Designing a minibinder against chalcone synthase

Target, from seed-plant chalcone synthase and possibly a single domain: MNISDYNSIFWIAHPGGPAILDQVEQKLGLKAEKMKATRDVLNDYGNMSSACVLFILDEMRRKSAENRLKTTGEGLEWGVLFGFRTGLTIETVVLHSVPI

Starting binder, 84 residues: MEDFTLQMEAIQGNQRVSIYSSKDGETLYRKNENGRVQEKRFSIRDAERIERVYARYAEKAASGESDISDLMMAFAALLARRAQ

The two are predicted to dock like this:
Amino acid sequence: MNISDYNSIFWIAHPGGPAILDQVEQKLGLKAEKMKATRDVLNDYGNMSSACVLFILDEMRRKSAENRLKTTGEGLEWGVLFGFRTGLTIETVVLHSVPI
Amino acid sequence: MEDFTLQMEAIQGNQRVSIYSSKDGETLYRKNENGRVQEKRFSIRDAERIERVYARYAEKAASGESDISDLMMAFAALLARRAQ
Repeated sequence: MNISDYNSIFWIAHPGGPAILDQVEQKLGLKAEKMKATRDVLNDYGNMSSACVLFILDEMRRKSAENRLKTTGEGLEWGVLFGFRTGLTIETVVLHSVPI
Repeated sequence: MEDFTLQMEAIQGNQRVSIYSSKDGETLYRKNENGRVQEKRFSIRDAERIERVYARYAEKAASGESDISDLMMAFAALLARRAQ
């Protein structure tokens, strides 16, 4: 298995807090920048809104265009969106970005 | 028919939901579930409807009952809101 496979897609998460993001990054071997959009939104708004995944998705799209990347997904074609709810249940969504 | 441009596509299980927008400010939500296609179109000029979509998504997400369709509908509303 290619250890960089998880770093070849973009990531959006709705975590319960920063510690969970740290665990996911460590467990999956993700580069720190993979959670930057998520962490930026979490830092600005906190973990107080169940809709923050929507804002993270939009932030990534806008910054990808601002940085003139090839796709709305940080220059990558595919990504994963996941969320944690009360407990450990994860909802996983595959995202297909669009070329800019 | 119209010049719709794909903006984002989300895939979960047997559902594929695609969001398109046009330069006229129209947004097209298209859901394909097991070959069944459902479409919904709304104008960016319907601000009250757009806000209701947002509110409903936030409510469902808070209760843990949201799904890919709900998220993508809210994303469509976001794009319509930001178009003008």

The site combines a target helix, running from S50 to R61, with a target strand that includes V93 to S97. The binder's first strand pairs with that strand, E9 and I11 making backbone hydrogen bonds to target H96 and V94. Its two helices gather around target L54, while binder R82 forms a salt bridge with target D58. All structures and binding changes here are computed predictions, not measurements. Each variant is compared with the parent, the best design up to that point, and every replacement is in the binder.

The first variant combines A to Y at position 10, Q to M at 12, L to F at 71 and R to Q at 82, and is predicted to bind more weakly. In the parent, Q12 hydrogen-bonds to the target T92 backbone, L71 rests on target L54, and R82 pairs with target D58. The variant has no reliable pose, so lost polar contacts and added bulk are both possible causes. The parent stays.

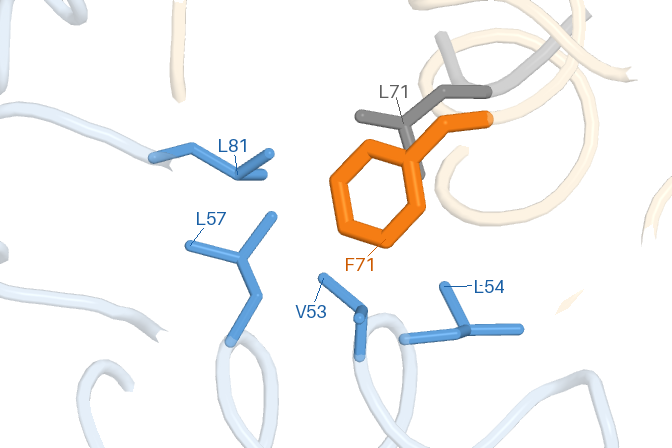
L to F at position 71 near target V53, L54, L57 and L81, with the old side chain gray, the new one orange and target residues blue. Here and below, any dashes link polar atoms that lie close in one sampled model; the discussion ignores those that don't recur across predictions.

With A to Q at position 62 and L to K at 78, predicted affinity falls, and the pair is dropped. Binder A62 has no steady contact, but L78 lies against target L54 and D58. Lysine might suit the aspartate yet cover the leucine poorly, although the variant's placement is too uncertain to tell.

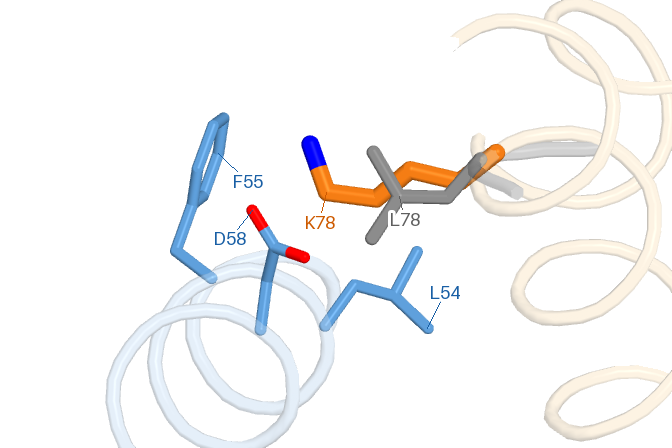
L to K at position 78, with target L54, F55 and D58.

I to F at position 11, on its own, raises predicted affinity. The backbone hydrogen bond to target V94 survives, and the ring adds packing against target W78 and V94, probably reaching hydrophobic surface that isoleucine leaves uncovered. Binder Q12 gains a hydrogen bond to target E91, while L79 loses contact with target R61. This becomes the parent.

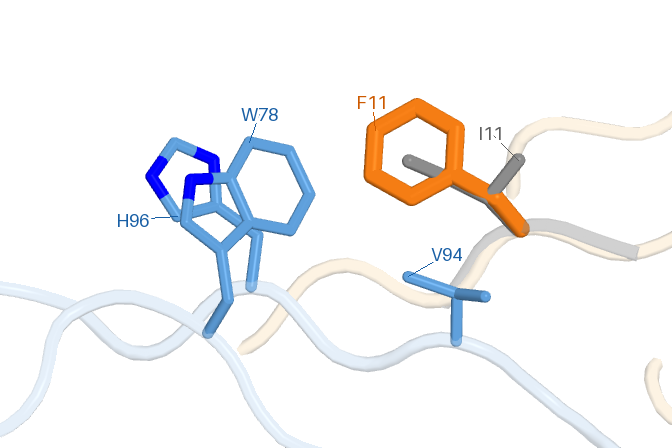
I to F at position 11, with target W78, V94 and H96.

A variant carrying Q to E at position 7, G to Q at 64, E to L at 65 and F to L at 75 is predicted to bind much more weakly and is discarded. The parent's Q7 hydrogen-bonds to target R61, its G64 backbone bonds to target R85, and F75 covers target L54 and L57. A smaller residue at 75 or a stiffer loop at 64 could hurt, but no dependable pose emerges.

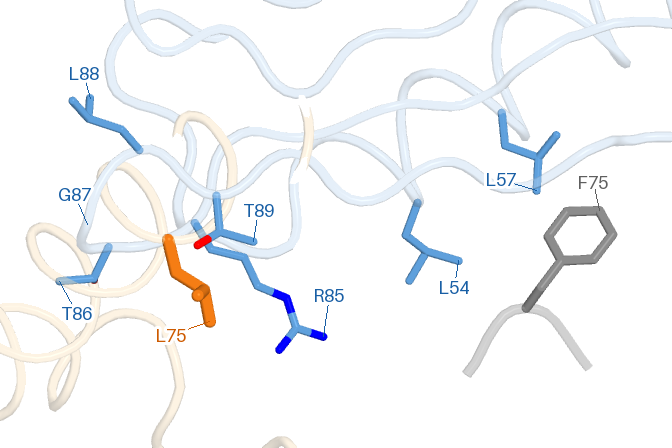
F to L at position 75, overlaid on the parent's pose, with target L54, L57 and R85 to T89.

Combining F to S at position 11, A to L at 74 and F to L at 75 lowers predicted affinity sharply, leaving the parent in place. The model cannot settle on a complex. Both the ring on target W78 and the ring on target L54 and L57 are removed, and leucine may be too large where binder A74 meets target L54.

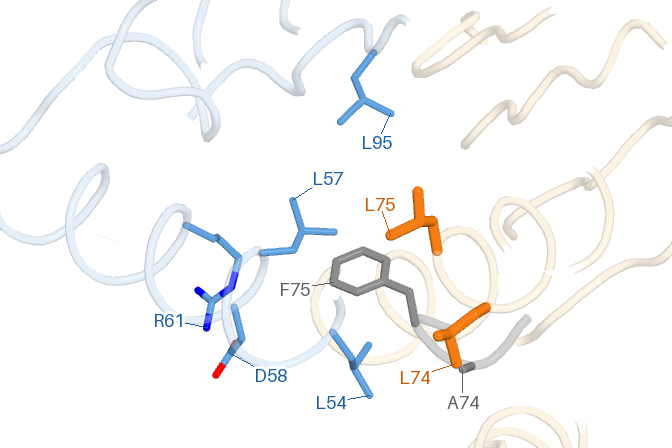
F to L at position 75 and A to L at 74, with target L54, L57, D58, R61 and L95.

Next come L to F at position 6, A to V at 61, E to I at 65 and I to F at 68, and the variant is predicted to bind more weakly. Binder L6, A61 and I68 already sit against target V98, S50 and V93, respectively. Enlarging them may crowd the interface, though no trustworthy structure confirms this. None is kept.

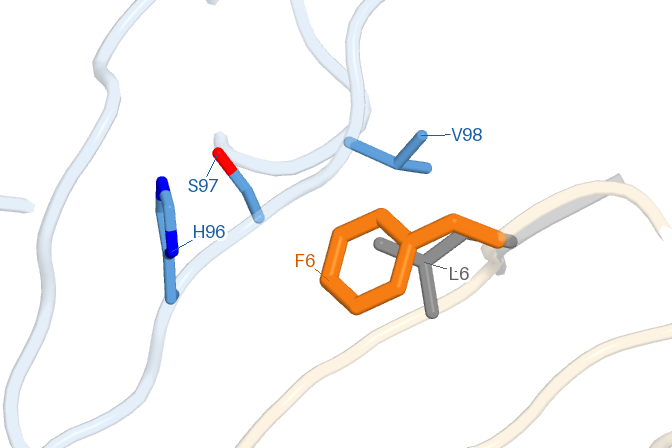
L to F at position 6, with target H96, S97 and V98.

For E to D at position 65, A to E at 74, F to L at 75 and R to V at 82, predicted affinity falls steeply, and the parent stands. The binding mode is unresolved, but the replacements put a charge where alanine meets target L54 and remove the salt bridge to target D58. Leucine at 75 recurs in these large losses, always with other replacements, so it remains only a suspect.

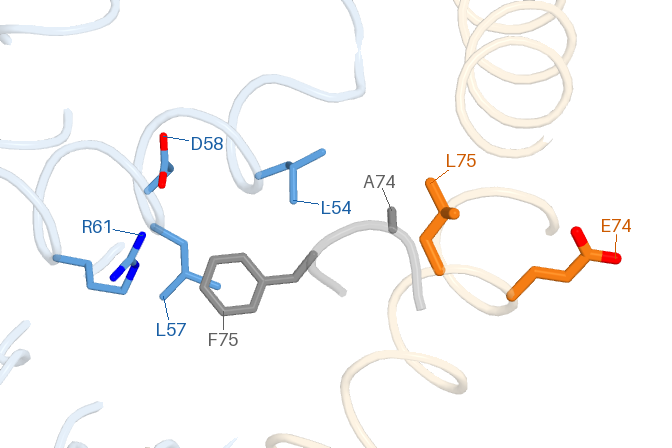
F to L at position 75 and A to E at 74, overlaid on the parent's pose, with target L54, L57, D58 and R61.

K to S at position 31 with D to N at 67 is predicted to bind more tightly, and both are carried forward. Position 31 has no steady target contact before or after. The new N67, in a binder loop, only grazes target T89 and I90, and binder G64 loses its bond to target R85. These contacts do not explain the gain.

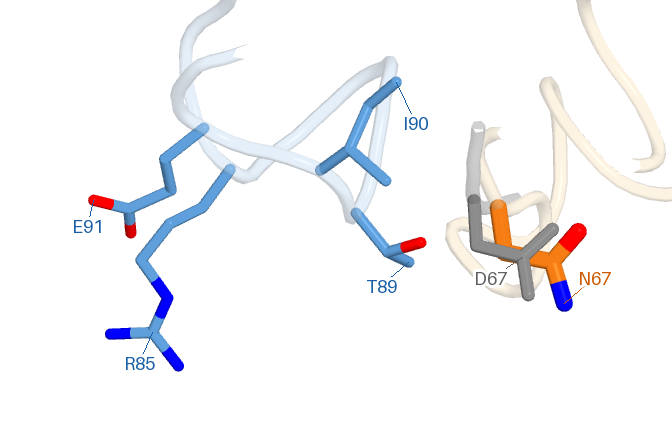
D to N at position 67, with target R85, T89, I90 and E91.

Replacing A to I at position 62, E to A at 65 and I to K at 68 brings a large fall in predicted affinity, so the set is rejected. The parent's A62 and E65 only brush the target, whereas I68 packs against target V93. A charge at that hydrophobic contact is a plausible cause, but the pose is uncertain.

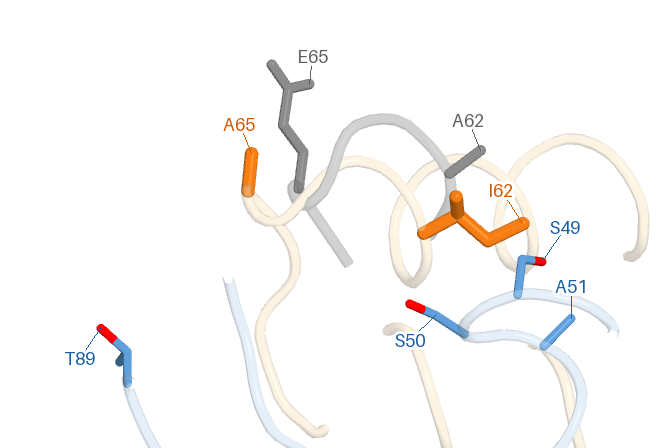
A to I at position 62 and E to A at 65, with target S49, S50, A51 and T89.

Predicted affinity rises with E to P at position 2, L to P at 6 and Q to D at 7. Position 2 stays clear of the target, and P6 keeps leucine's contact with target V98. Binder Q7 by now only skims target T72 and V98, but D7 forms a salt bridge with target R61 and a backbone hydrogen bond with V98, plausibly securing this end of the strand. Binder L71 and F75 also gain packing on target V53 and D58, respectively. All three enter the parent.

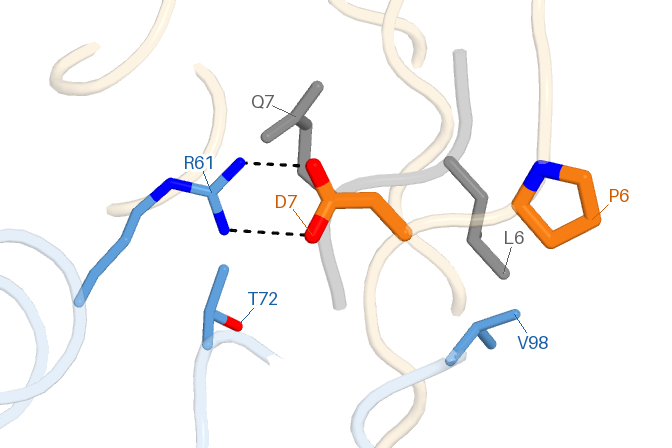
Q to D at position 7 and L to P at 6, with target R61, T72 and V98.

A to S at position 10 together with L to M at 71 is predicted to bind far more weakly and is set aside. Binder A10 lies lightly along target V93 to L95, and L71 nestles among target V53, L54 and L57. Both replacements look mild, yet no convincing pose results. These hydrophobic surroundings may tolerate little change in polarity or shape.

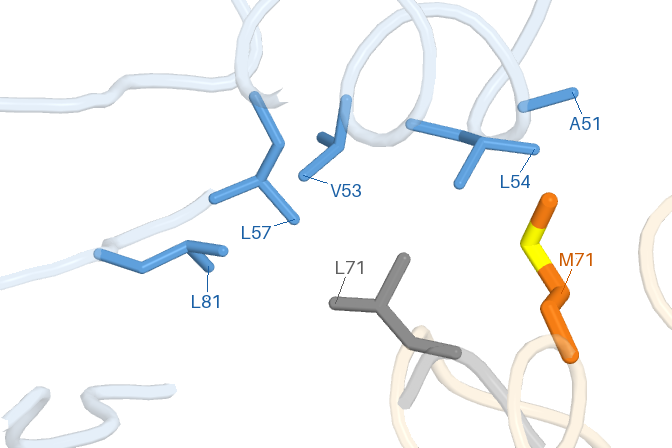
L to M at position 71, overlaid on the parent's pose, with target A51, V53, L54, L57 and L81.

A variant with M to L at position 8, Y to F at 57, A to I at 58 and F to Y at 75 is predicted to bind more tightly and becomes the parent. Binder L8 still contacts target S97. F57 keeps its packing on target A51 and L54 but gives up the hydrogen bond to the target S50 backbone, and I58 begins to touch target A51. Y75 keeps a ring on target L54 and L57, though not on D58, and binder S66 gains a backbone hydrogen bond to target R85. No single contact accounts for the gain.

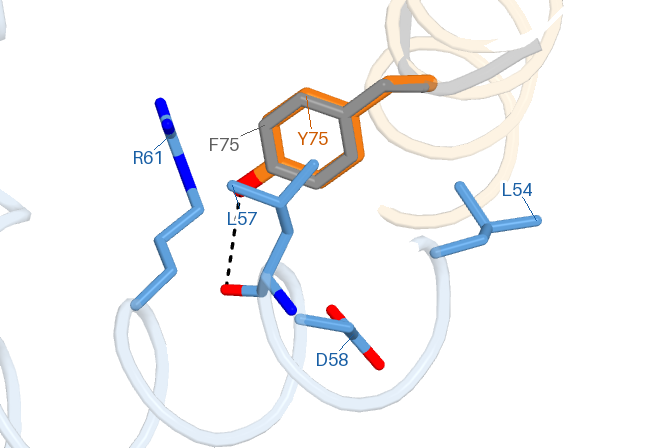
F to Y at position 75, with target L54, L57, D58 and R61.

With F to L at position 57 and A to F at 62, predicted affinity rises, and both are adopted. Binder position 57 lets go of target A51 and L54, while F62 packs against target M48, A51 and F55, where alanine only brushed S49. Binder I58 now meets target F55, L8 reaches target L57, and A61 makes a backbone hydrogen bond to target S50. The added hydrophobic cover seems to outweigh the contacts lost by binder Y54, S66 and L71.

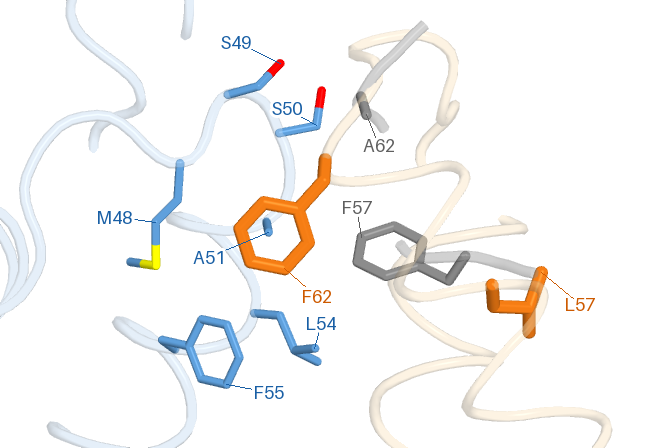
A to F at position 62 and F to L at 57, with target M48 to A51, L54 and F55.

L to F at position 8 plus F to Y at 11 lowers predicted affinity greatly, and neither is retained. Binder Y11 preserves the contacts of F11, and F8 adds target F10, T72 and G73 to L57 and S97. However, binder P6 and D7 lose their hold on target V98, and Y75 leaves target D58. The larger residue at 8 may pry the strand's end away, though the new hydroxyl at 11 could also contribute.

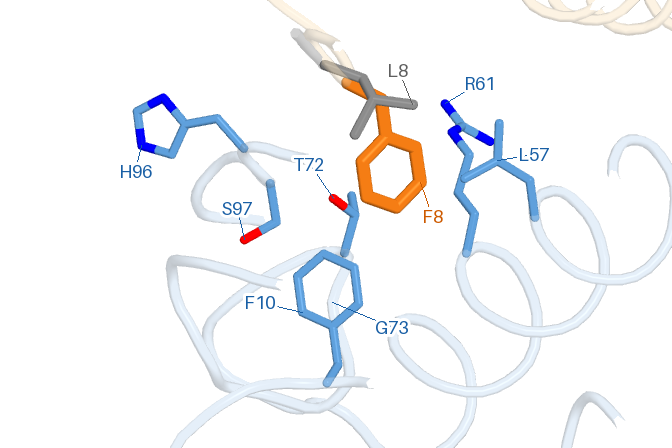
L to F at position 8, with target F10, L57, R61, T72, G73, H96 and S97.

A to R at position 61 with L to F at 79 is predicted to bind much more weakly, so the parent is unchanged. Binder A61 fits against target S50 and A51 and hydrogen-bonds to their backbone. Arginine makes no steady contact there, while F79 keeps leucine's contact with target R61. The pose shifts, and binder L8, I58 and F62 lose target L57, F55 and M48, respectively. This suggests that arginine is too large for so close an approach.

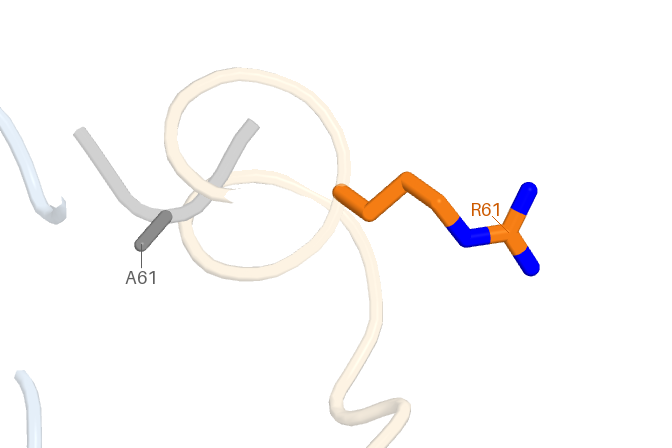
A to R at position 61, with the parent overlaid on the new pose and no target residue near enough to draw.

Under D to Q at position 7 and F to A at 62, predicted affinity falls, and the parent is kept. Binder Q7 loses the salt bridge to target R61 and the backbone bond to V98. A62 only grazes target S49 to A51, binder I58 leaves target F55, and A61 loses its backbone bonds. New contacts from binder Q12, G64 and L71 apparently do not compensate. The result supports D7 and F62 as a pair without separating their contributions.

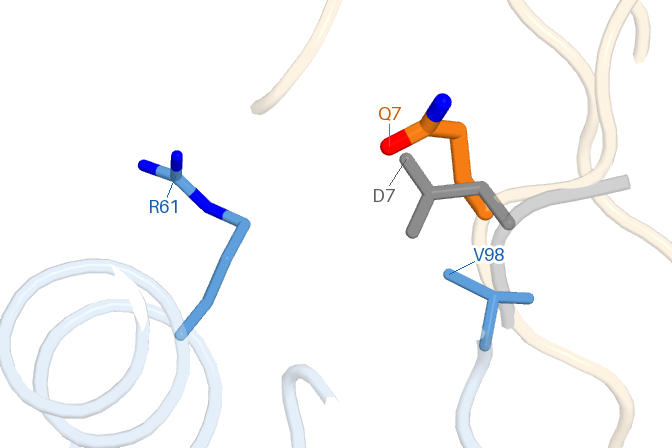
D to Q at position 7, with target R61 and V98.

The best design is the parent formed by F to L at position 57 and A to F at 62. It has a confidently modelled interface and is predicted to bind far more tightly than the starting binder.

Final binder: MPDFTPDLEAFQGNQRVSIYSSKDGETLYRSNENGRVQEKRFSIRDAERIERVYARLIEKAFSGESNISDLMMAYAALLARRAQ

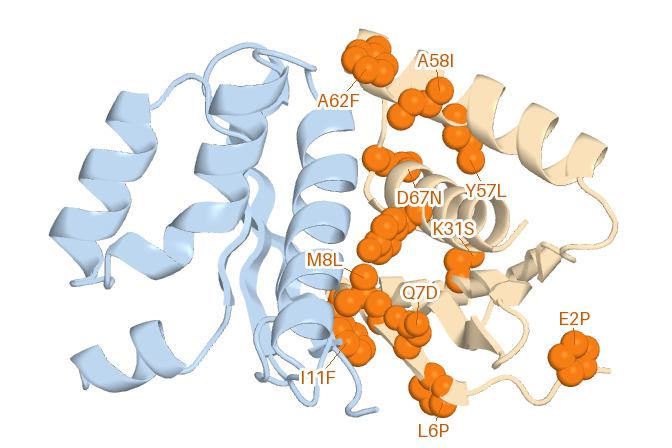
The final complex, with the target pale blue, the binder pale orange and side chains that differ from the start as orange spheres.

The predictions favor a binder strand paired with target V94, H96 and V98. Along it, they favor aspartate at 7 for target R61, leucine at 8 for target L57 and S97, and phenylalanine at 11 for target W78 and V94, the only gain traced to a single replacement. In the first helix, they favor a small residue at 61 against target S50 and A51, with I58 and an aromatic ring at 62 covering the patch around target F55. In the second, I68 covers target V93, L71 meets target S50 and V53, and A74, an aromatic residue at 75 and L78 surround target L54, with R82 pairing with target D58. Things to avoid, all inferred from combined replacements, are extra bulk at 8, 61 and 74, charge at 68, 74 and 78, and loss of the rings at 11, 62 and 75 or the salt bridges at 7 and 82.